Changing a minibinder against a histidine kinase

The target is a histidine kinase from Nitrososphaerota.

Target sequence: MTTAIVIDDVDTVDVFCEYLDLKNIQVLGRGHNGKSAVELYEKYRPDVVFLDLMMPEYDGFYGLENIRKVNPDSKVVIITADLRDDTAKRLSDLKPNRVFIKPYDIDKITQLLEKI

Starting binder sequence: MKKKMLGLYLSREVVEGIIEDIEEIFRELGLEKDTEELKEIVRSQEGKTPAQALRLTKAFISRIVKKHGLSPARAEEFRREILMALFSYMVLQ

Co-folded model of the target and the binder:
Amino acid sequence: MTTAIVIDDVDTVDVFCEYLDLKNIQVLGRGHNGKSAVELYEKYRPDVVFLDLMMPEYDGFYGLENIRKVNPDSKVVIITADLRDDTAKRLSDLKPNRVFIKPYDIDKITQLLEKI
Amino acid sequence: MKKKMLGLYLSREVVEGIIEDIEEIFRELGLEKDTEELKEIVRSQEGKTPAQALRLTKAFISRIVKKHGLSPARAEEFRREILMALFSYMVLQ
Repeated sequence: MTTAIVIDDVDTVDVFCEYLDLKNIQVLGRGHNGKSAVELYEKYRPDVVFLDLMMPEYDGFYGLENIRKVNPDSKVVIITADLRDDTAKRLSDLKPNRVFIKPYDIDKITQLLEKI
Repeated sequence: MKKKMLGLYLSREVVEGIIEDIEEIFRELGLEKDTEELKEIVRSQEGKTPAQALRLTKAFISRIVKKHGLSPARAEEFRREILMALFSYMVLQ
């Protein structure tokens, strides 16, 4: 069974995790900032991380960067509404496995999960 | 940060499609008498955020499970089928 952690605001995490449960993905942890993302990754070593970029204090860039320091081969999927040009540049250096731009059709996650 | 909470965008055509899918589920489970409540709930989700829609749908599921005394196995089957129908039309912010 594929394992995941999900890092976003509370309401988004609730919806997204309900969908993952329907797809038989085991959610090992839920977090709301980049620091908790790193802590959950260290604890659980999930098969995939779903990570938002726009979070207060410790953002998704912090989370992605530090998760990759823990495991360079970590699978990190970014989900973001941030369309700024410098965001694309920062992501090209950190090389997340996939980026979804909000708003997105949640069924597109099915396509991703079939290829992981 | 408030951009993450953009509303669920359901057109009338999508709402009617969801209703048709769920009506079939209701028929298969012997729940035809609840169809009008279903239609009311699904139509009320127009303009809701994904989190709001999920909460309303889960409350509906709970009411139906309780009203008909569904076994845990049948309750889970009902929950999964209803939620899959909802998610087939959902756009997430």

All structures and binding outcomes here come from computation, not measurement.

The first step changes the binder by Ala51→Pro + Arg80→His + Phe87→Trp + Leu92→Met, and predicted binding is much weaker. The variant has no reliable placement on the target. In the starting binder, Phe87 on helix 4 lies against target Val15, Glu18, Tyr19, Leu22 and Ile106. Tryptophan may be too large for this mostly nonpolar patch, though any of the four changes could be responsible.

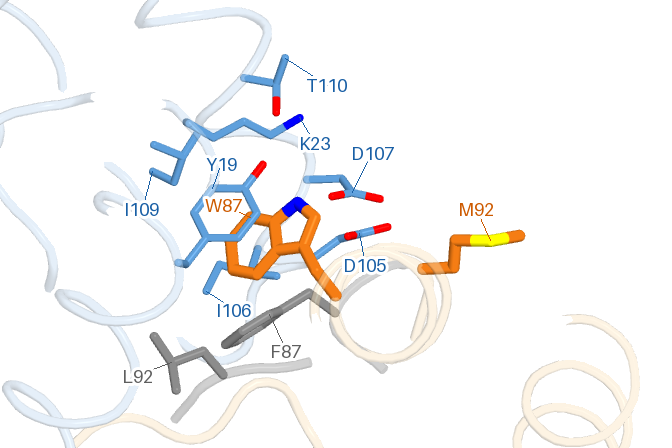
Phe87→Trp and Leu92→Met overlaid on the earlier pose, with old side chains gray, new ones orange and target residues, including Tyr19 and Ile106, blue. Here and below, any dashes link polar atoms that lie close in one sampled model; only those that persist from model to model count as bonds in the text.

With Pro50→Glu + Ala51→Lys + Leu92→Ile + Gln93→Leu, the modelled interaction gets weaker. On binder helix 3, Lys51 forms a salt bridge with target Asp14, but Arg55 loses its bridge to target Asp11. In the binder's tail, Ile92 lacks leucine's contact with target Val15. The new charge pair may not repay these losses.

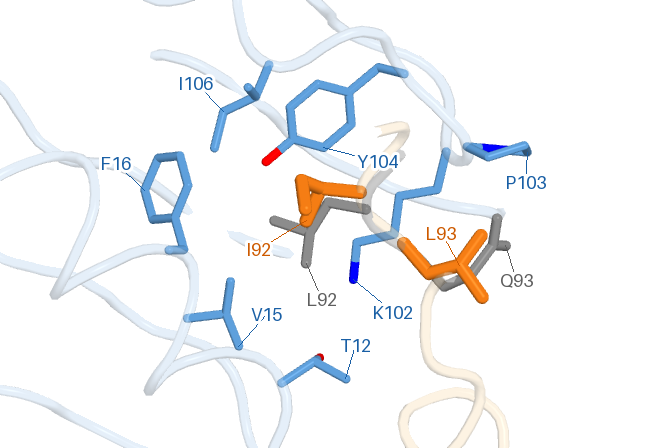
Leu92→Ile and Gln93→Leu near target Val15, Pro103, Tyr104 and Ile106.

Pro50→Met + Arg80→Tyr + Leu83→Asn + Leu92→Trp sends computed binding sharply down, leaving the binder's position uncertain. Binder Leu83 normally rests on target Glu18 and Leu22, and binder Leu92 on target Val15, Tyr104 and Ile106. Asparagine is plausibly too polar for the first site and tryptophan too bulky for the second.

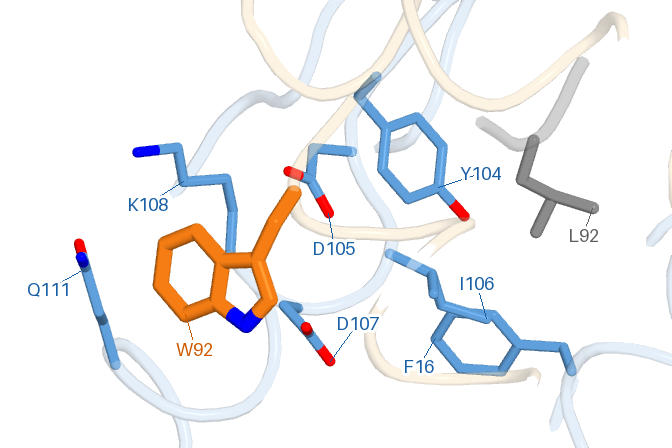
Leu92→Trp superimposed on the earlier pose, beside target Phe16, Tyr104 and Ile106.

The variant Lys4→Ile + Arg80→Glu + Met84→Glu + Gln93→Leu is predicted to bind more weakly than the start. Binder Glu84 pairs with target Lys23, but Glu80 cannot donate arginine's hydrogen bond to the backbone of target Leu22, and binder Arg55 again loses its salt bridge. Extra negative charge probably suits this acidic surface poorly.

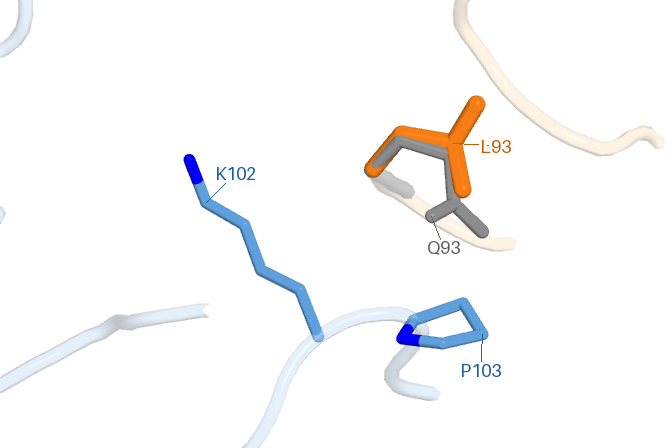
Gln93→Leu beside target Lys102 and Pro103.

With Met1→Ser + Gly30→Asp + Lys58→Arg + Gln93→Val, predicted binding is stronger. On binder helix 3, Lys58 pairs only with target Glu18, whereas Arg58 bridges both Asp14 and Glu18, as its broad guanidinium group allows. Binder Leu54 and Met90 also gain packing against target Asp14 and Val15, respectively. Ser1 and Asp30 make no lasting contact, and Val93 only grazes the target, so the arginine is the likeliest contributor, although it is not tested alone. All four changes are kept in the best design so far.

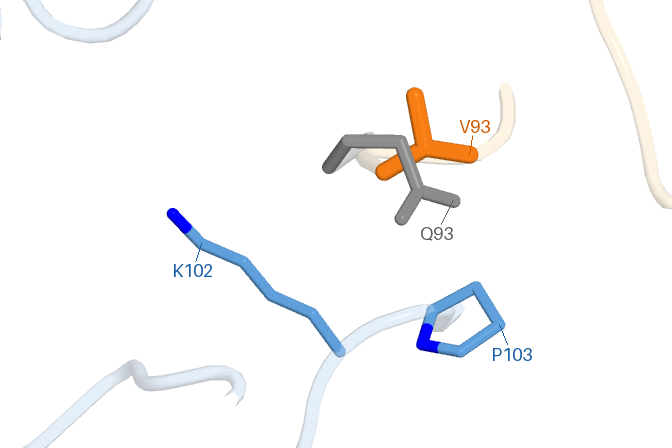
Gln93→Val beside target Lys102 and Pro103.

Applied to that design, Leu54→Ile + Arg55→Gln + Arg80→Ala + Leu83→Asn makes binding far less likely, by the model. No dependable complex emerges. The step removes the charge facing target Asp11 and the hydrogen bond donor facing target Leu22, and alters two leucines that touch target Glu18. Both binder helices at the interface may thus lose their hold together.

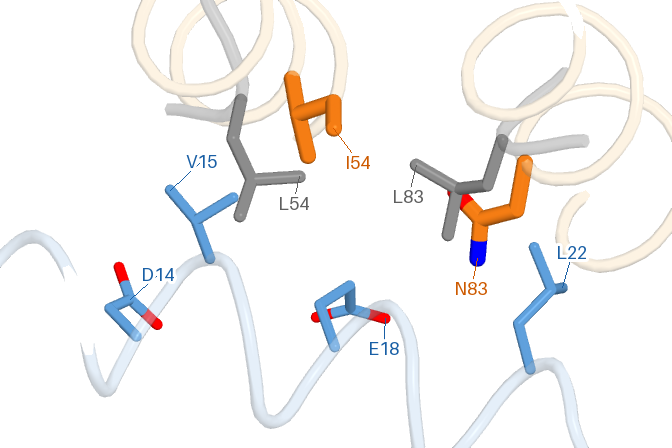
Leu54→Ile and Leu83→Asn overlaid on the earlier pose, with target Asp14, Val15, Glu18 and Leu22.

Computed binding also drops steeply with Leu54→Met + Arg55→Lys + Arg79→Ser + Phe87→Tyr. The new arrangement is too uncertain to read, but serine cannot replace the salt bridges from binder Arg79 to target Glu18 and Asp21. Tyr87 would also bring a hydroxyl into a largely hydrophobic site, where burying it could be costly.

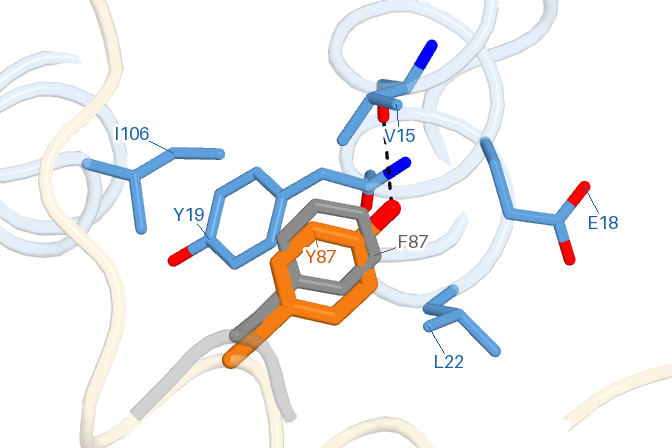
Phe87→Tyr among target Val15, Glu18, Tyr19, Leu22 and Ile106.

After Met5→Ile + Arg80→His + Leu83→Asn + Leu92→His, the modelled interaction is much weaker, and the binder finds no convincing position. In the best design so far, Leu92 nestles against target Phe16 and Tyr104. Making both it and binder Leu83 polar probably sacrifices hydrophobic packing, while His80 lacks arginine's reach.

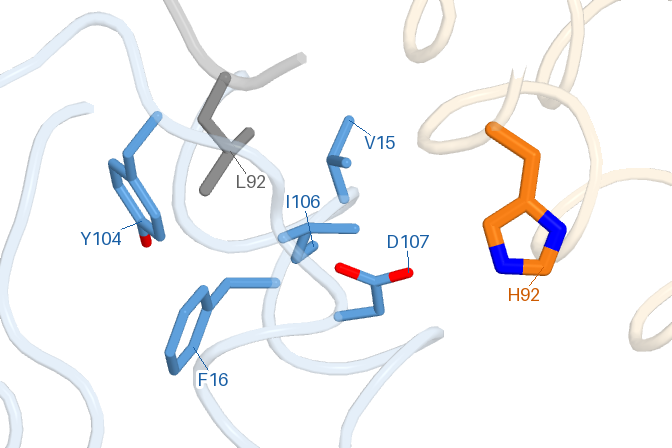
Leu92→His placed on the earlier pose, near target Phe16, Tyr104 and Ile106.

The variant Ile22→Gln + Phe26→Leu + Pro50→Ala + Ser88→Pro is predicted to bind much more tightly and becomes the best design so far. The contacts do not explain the gain. Binder positions 22 and 26, on helix 1, have no stable contact with the target before or after. Ala50 touches target Val15 more lightly than proline does, and Pro88 gives up serine's faint contact with target Asp107. An effect on the binder's own fold is possible, but no single change can be credited. All four carry forward.

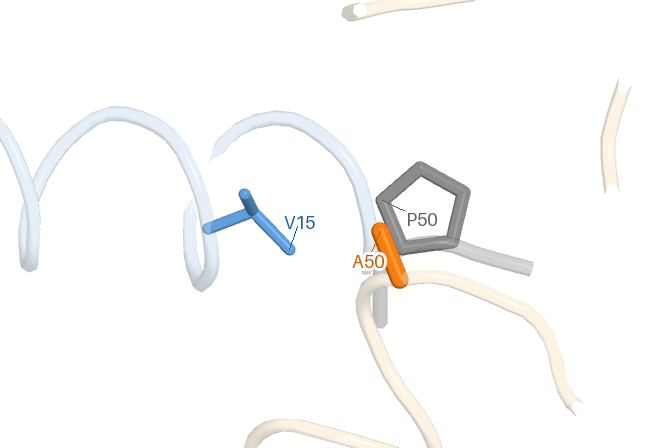
Pro50→Ala next to target Val15.

Against this new baseline, Lys4→Arg + Ala50→Pro + Arg58→Lys + Val93→Arg lowers computed binding greatly. Binder Lys4 by now lies against target Asp105 and pairs with Asp107, and Arg4 holds neither contact despite having the same charge. Lys58 keeps target Glu18 but loses Asp14. Binder Leu92 also loses its backbone hydrogen bond to target Tyr104, so the damage seems spread across the interface.

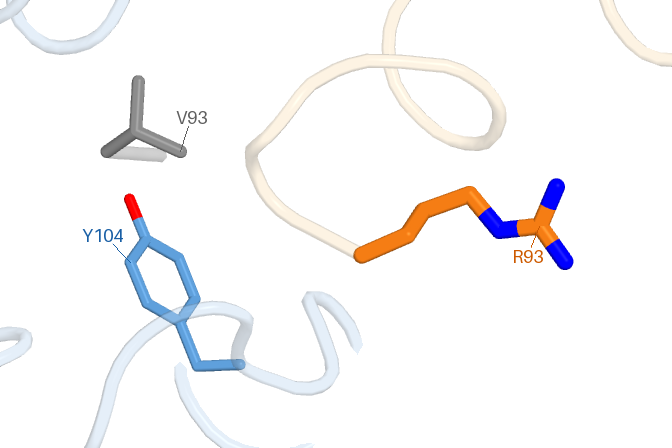
Val93→Arg near target Tyr104, with the old binder overlaid on the new pose.

Arg55→Trp + Arg58→Ala + Met84→Phe + Leu92→Lys leaves the binder far less likely to bind, by the model, and without a trustworthy placement. The helix 3 arginines that pair with target Asp11, Asp14 and Glu18 are gone. Lys92 would also put a charge among target Phe16, Tyr104 and Ile106, which is probably unfavorable.

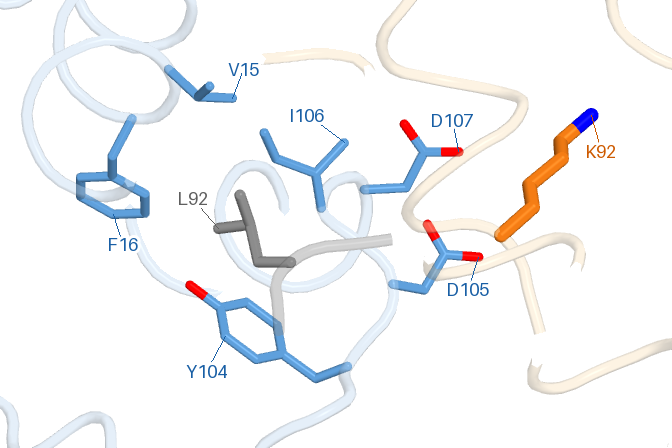
Leu92→Lys superimposed on the earlier pose, with target Phe16, Tyr104 and Ile106.

Predicted binding is much weaker with Lys4→Glu + Arg79→Trp + Arg80→Ile + Leu83→His. With no clear bound structure, only the old contacts offer clues. Binder Arg80 donates hydrogen bonds to target Asn24 and the backbone of Asp21 and Leu22, which an isoleucine side chain cannot do. Trp79 cannot form salt bridges, and Glu4 may be repelled by target Asp107.

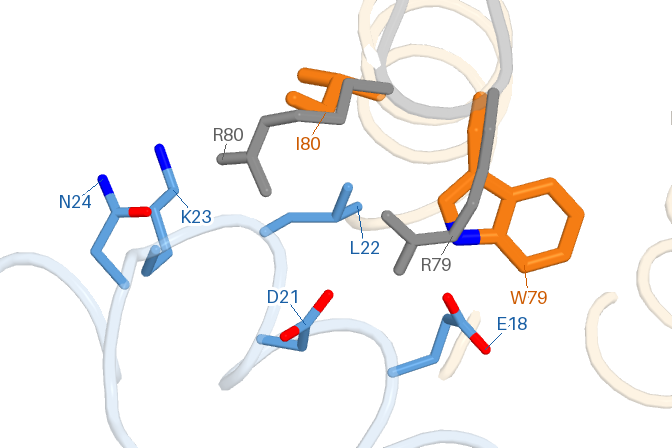
Arg80→Ile and Arg79→Trp overlaid on the earlier pose, near target Glu18, Asp21, Leu22 and Asn24.

With Ser1→Met + Gly17→Ala + Arg58→Lys + Val93→Gln, the modelled interaction weakens greatly. Binder positions 1 and 17 have no persistent target contact, and position 93 remains marginal. Once more, Lys58 reaches only target Glu18, and binder Leu54 loses target Asp14. This repetition supports a preference for arginine at 58, although every comparison with lysine also changes position 93.

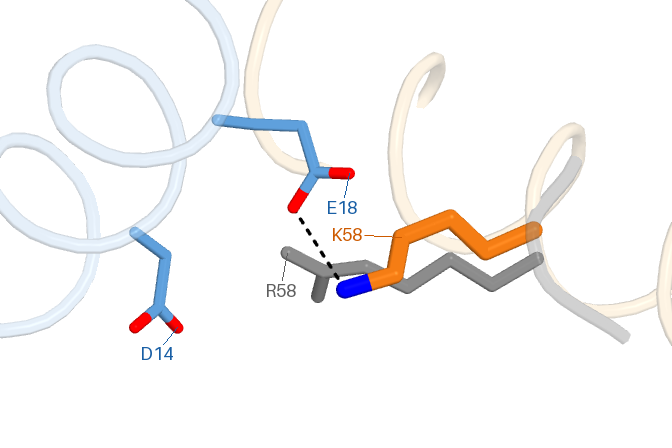
Arg58→Lys with target Asp14 and Glu18.

Ala50→Pro + Met84→Lys + Phe87→Leu + Leu92→Ala takes computed binding far down. Binder Leu87 still meets target Glu18 and Leu22 but misses Val15, Tyr19 and Ile106. Ala92 retains the backbone hydrogen bond to target Tyr104 but loses Phe16 and Ile106. The smaller side chains apparently underfill the hydrophobic surface. Binder Lys4 loses its contacts too, and new ones made by binder Val91 do not appear to compensate.

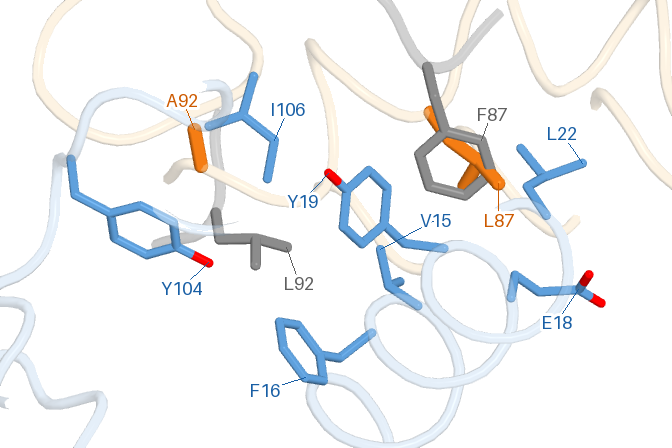
Phe87→Leu and Leu92→Ala among target Val15, Phe16, Tyr19, Leu22, Tyr104 and Ile106.

The variant Lys4→Thr + Ala51→Gly + Leu92→Met + Val93→Ile is predicted to bind more weakly. Met92 preserves leucine's contacts and adds target Val15, so the cost may lie elsewhere. Thr4 loses target Asp105 and Asp107, while Gly51 loses target Asp11 and may loosen binder helix 3.

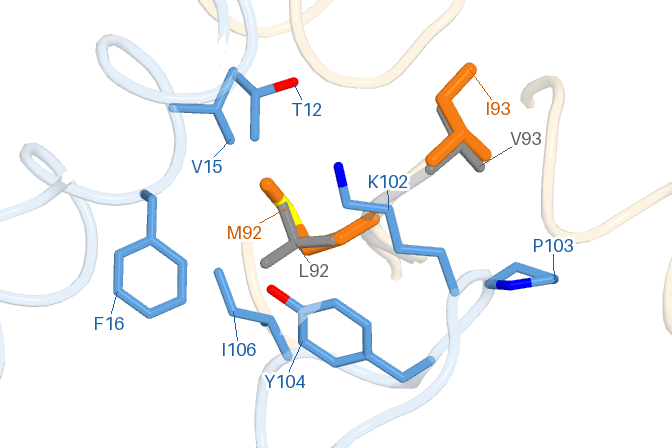
Leu92→Met and Val93→Ile near target Val15, Phe16, Pro103 and Tyr104.

After Arg55→Val + Met84→Phe + Val91→His + Val93→Phe, predicted binding is far weaker, and the binder cannot be placed with confidence. Val55 has no charge to offer target Asp11. The larger rings may also crowd the sites where binder Met84 meets target Leu22 and binder Val91 meets target Pro103 and Tyr104.

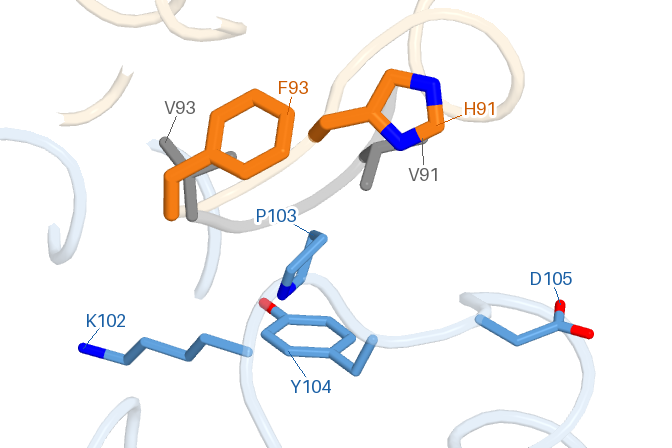
Val93→Phe and Val91→His placed on the earlier pose, beside target Lys102, Pro103 and Tyr104.

The best design overall comes from the ninth step and is predicted to bind much more tightly than the start. It carries Met1→Ser + Ile22→Gln + Phe26→Leu + Gly30→Asp + Pro50→Ala + Lys58→Arg + Ser88→Pro + Gln93→Val.

Final binder sequence: SKKKMLGLYLSREVVEGIIEDQEEILRELDLEKDTEELKEIVRSQEGKTAAQALRLTRAFISRIVKKHGLSPARAEEFRREILMALFPYMVLV

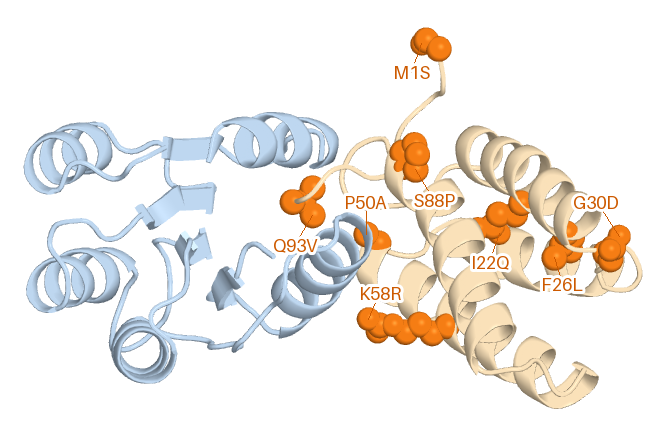
The whole final complex, with the target pale blue, the binder pale orange and side chains that differ from the start as orange spheres.

For this target, the predictions favor a hydrophobic center bordered by positive charges. In the center, binder Phe87 spans target Val15, Tyr19, Leu22 and Ile106, supported by nonpolar binder residues Leu54, Leu83 and Met84. In the tail, Val91 covers target Pro103 and Tyr104, while a leucine-sized hydrophobic residue at 92 reaches target Phe16 and Ile106 and bonds backbone to backbone with Tyr104.

Around that center, the favored binder pairs Arg55 with target Asp11, Arg58 with target Asp14 and Glu18, Arg79 with target Glu18 and Asp21, and Lys4 with target Asp107, while Arg80 donates hydrogen bonds to the target backbone. The predictions also favor binder Gln22, Leu26, Ala50 and Pro88 as a set, for unclear reasons. They disfavor designs that remove the interface arginines, put polar residues at 83 or 92, or replace Phe87 with something larger or smaller. Because the changes always come in groups, each preference at a single position remains an inference.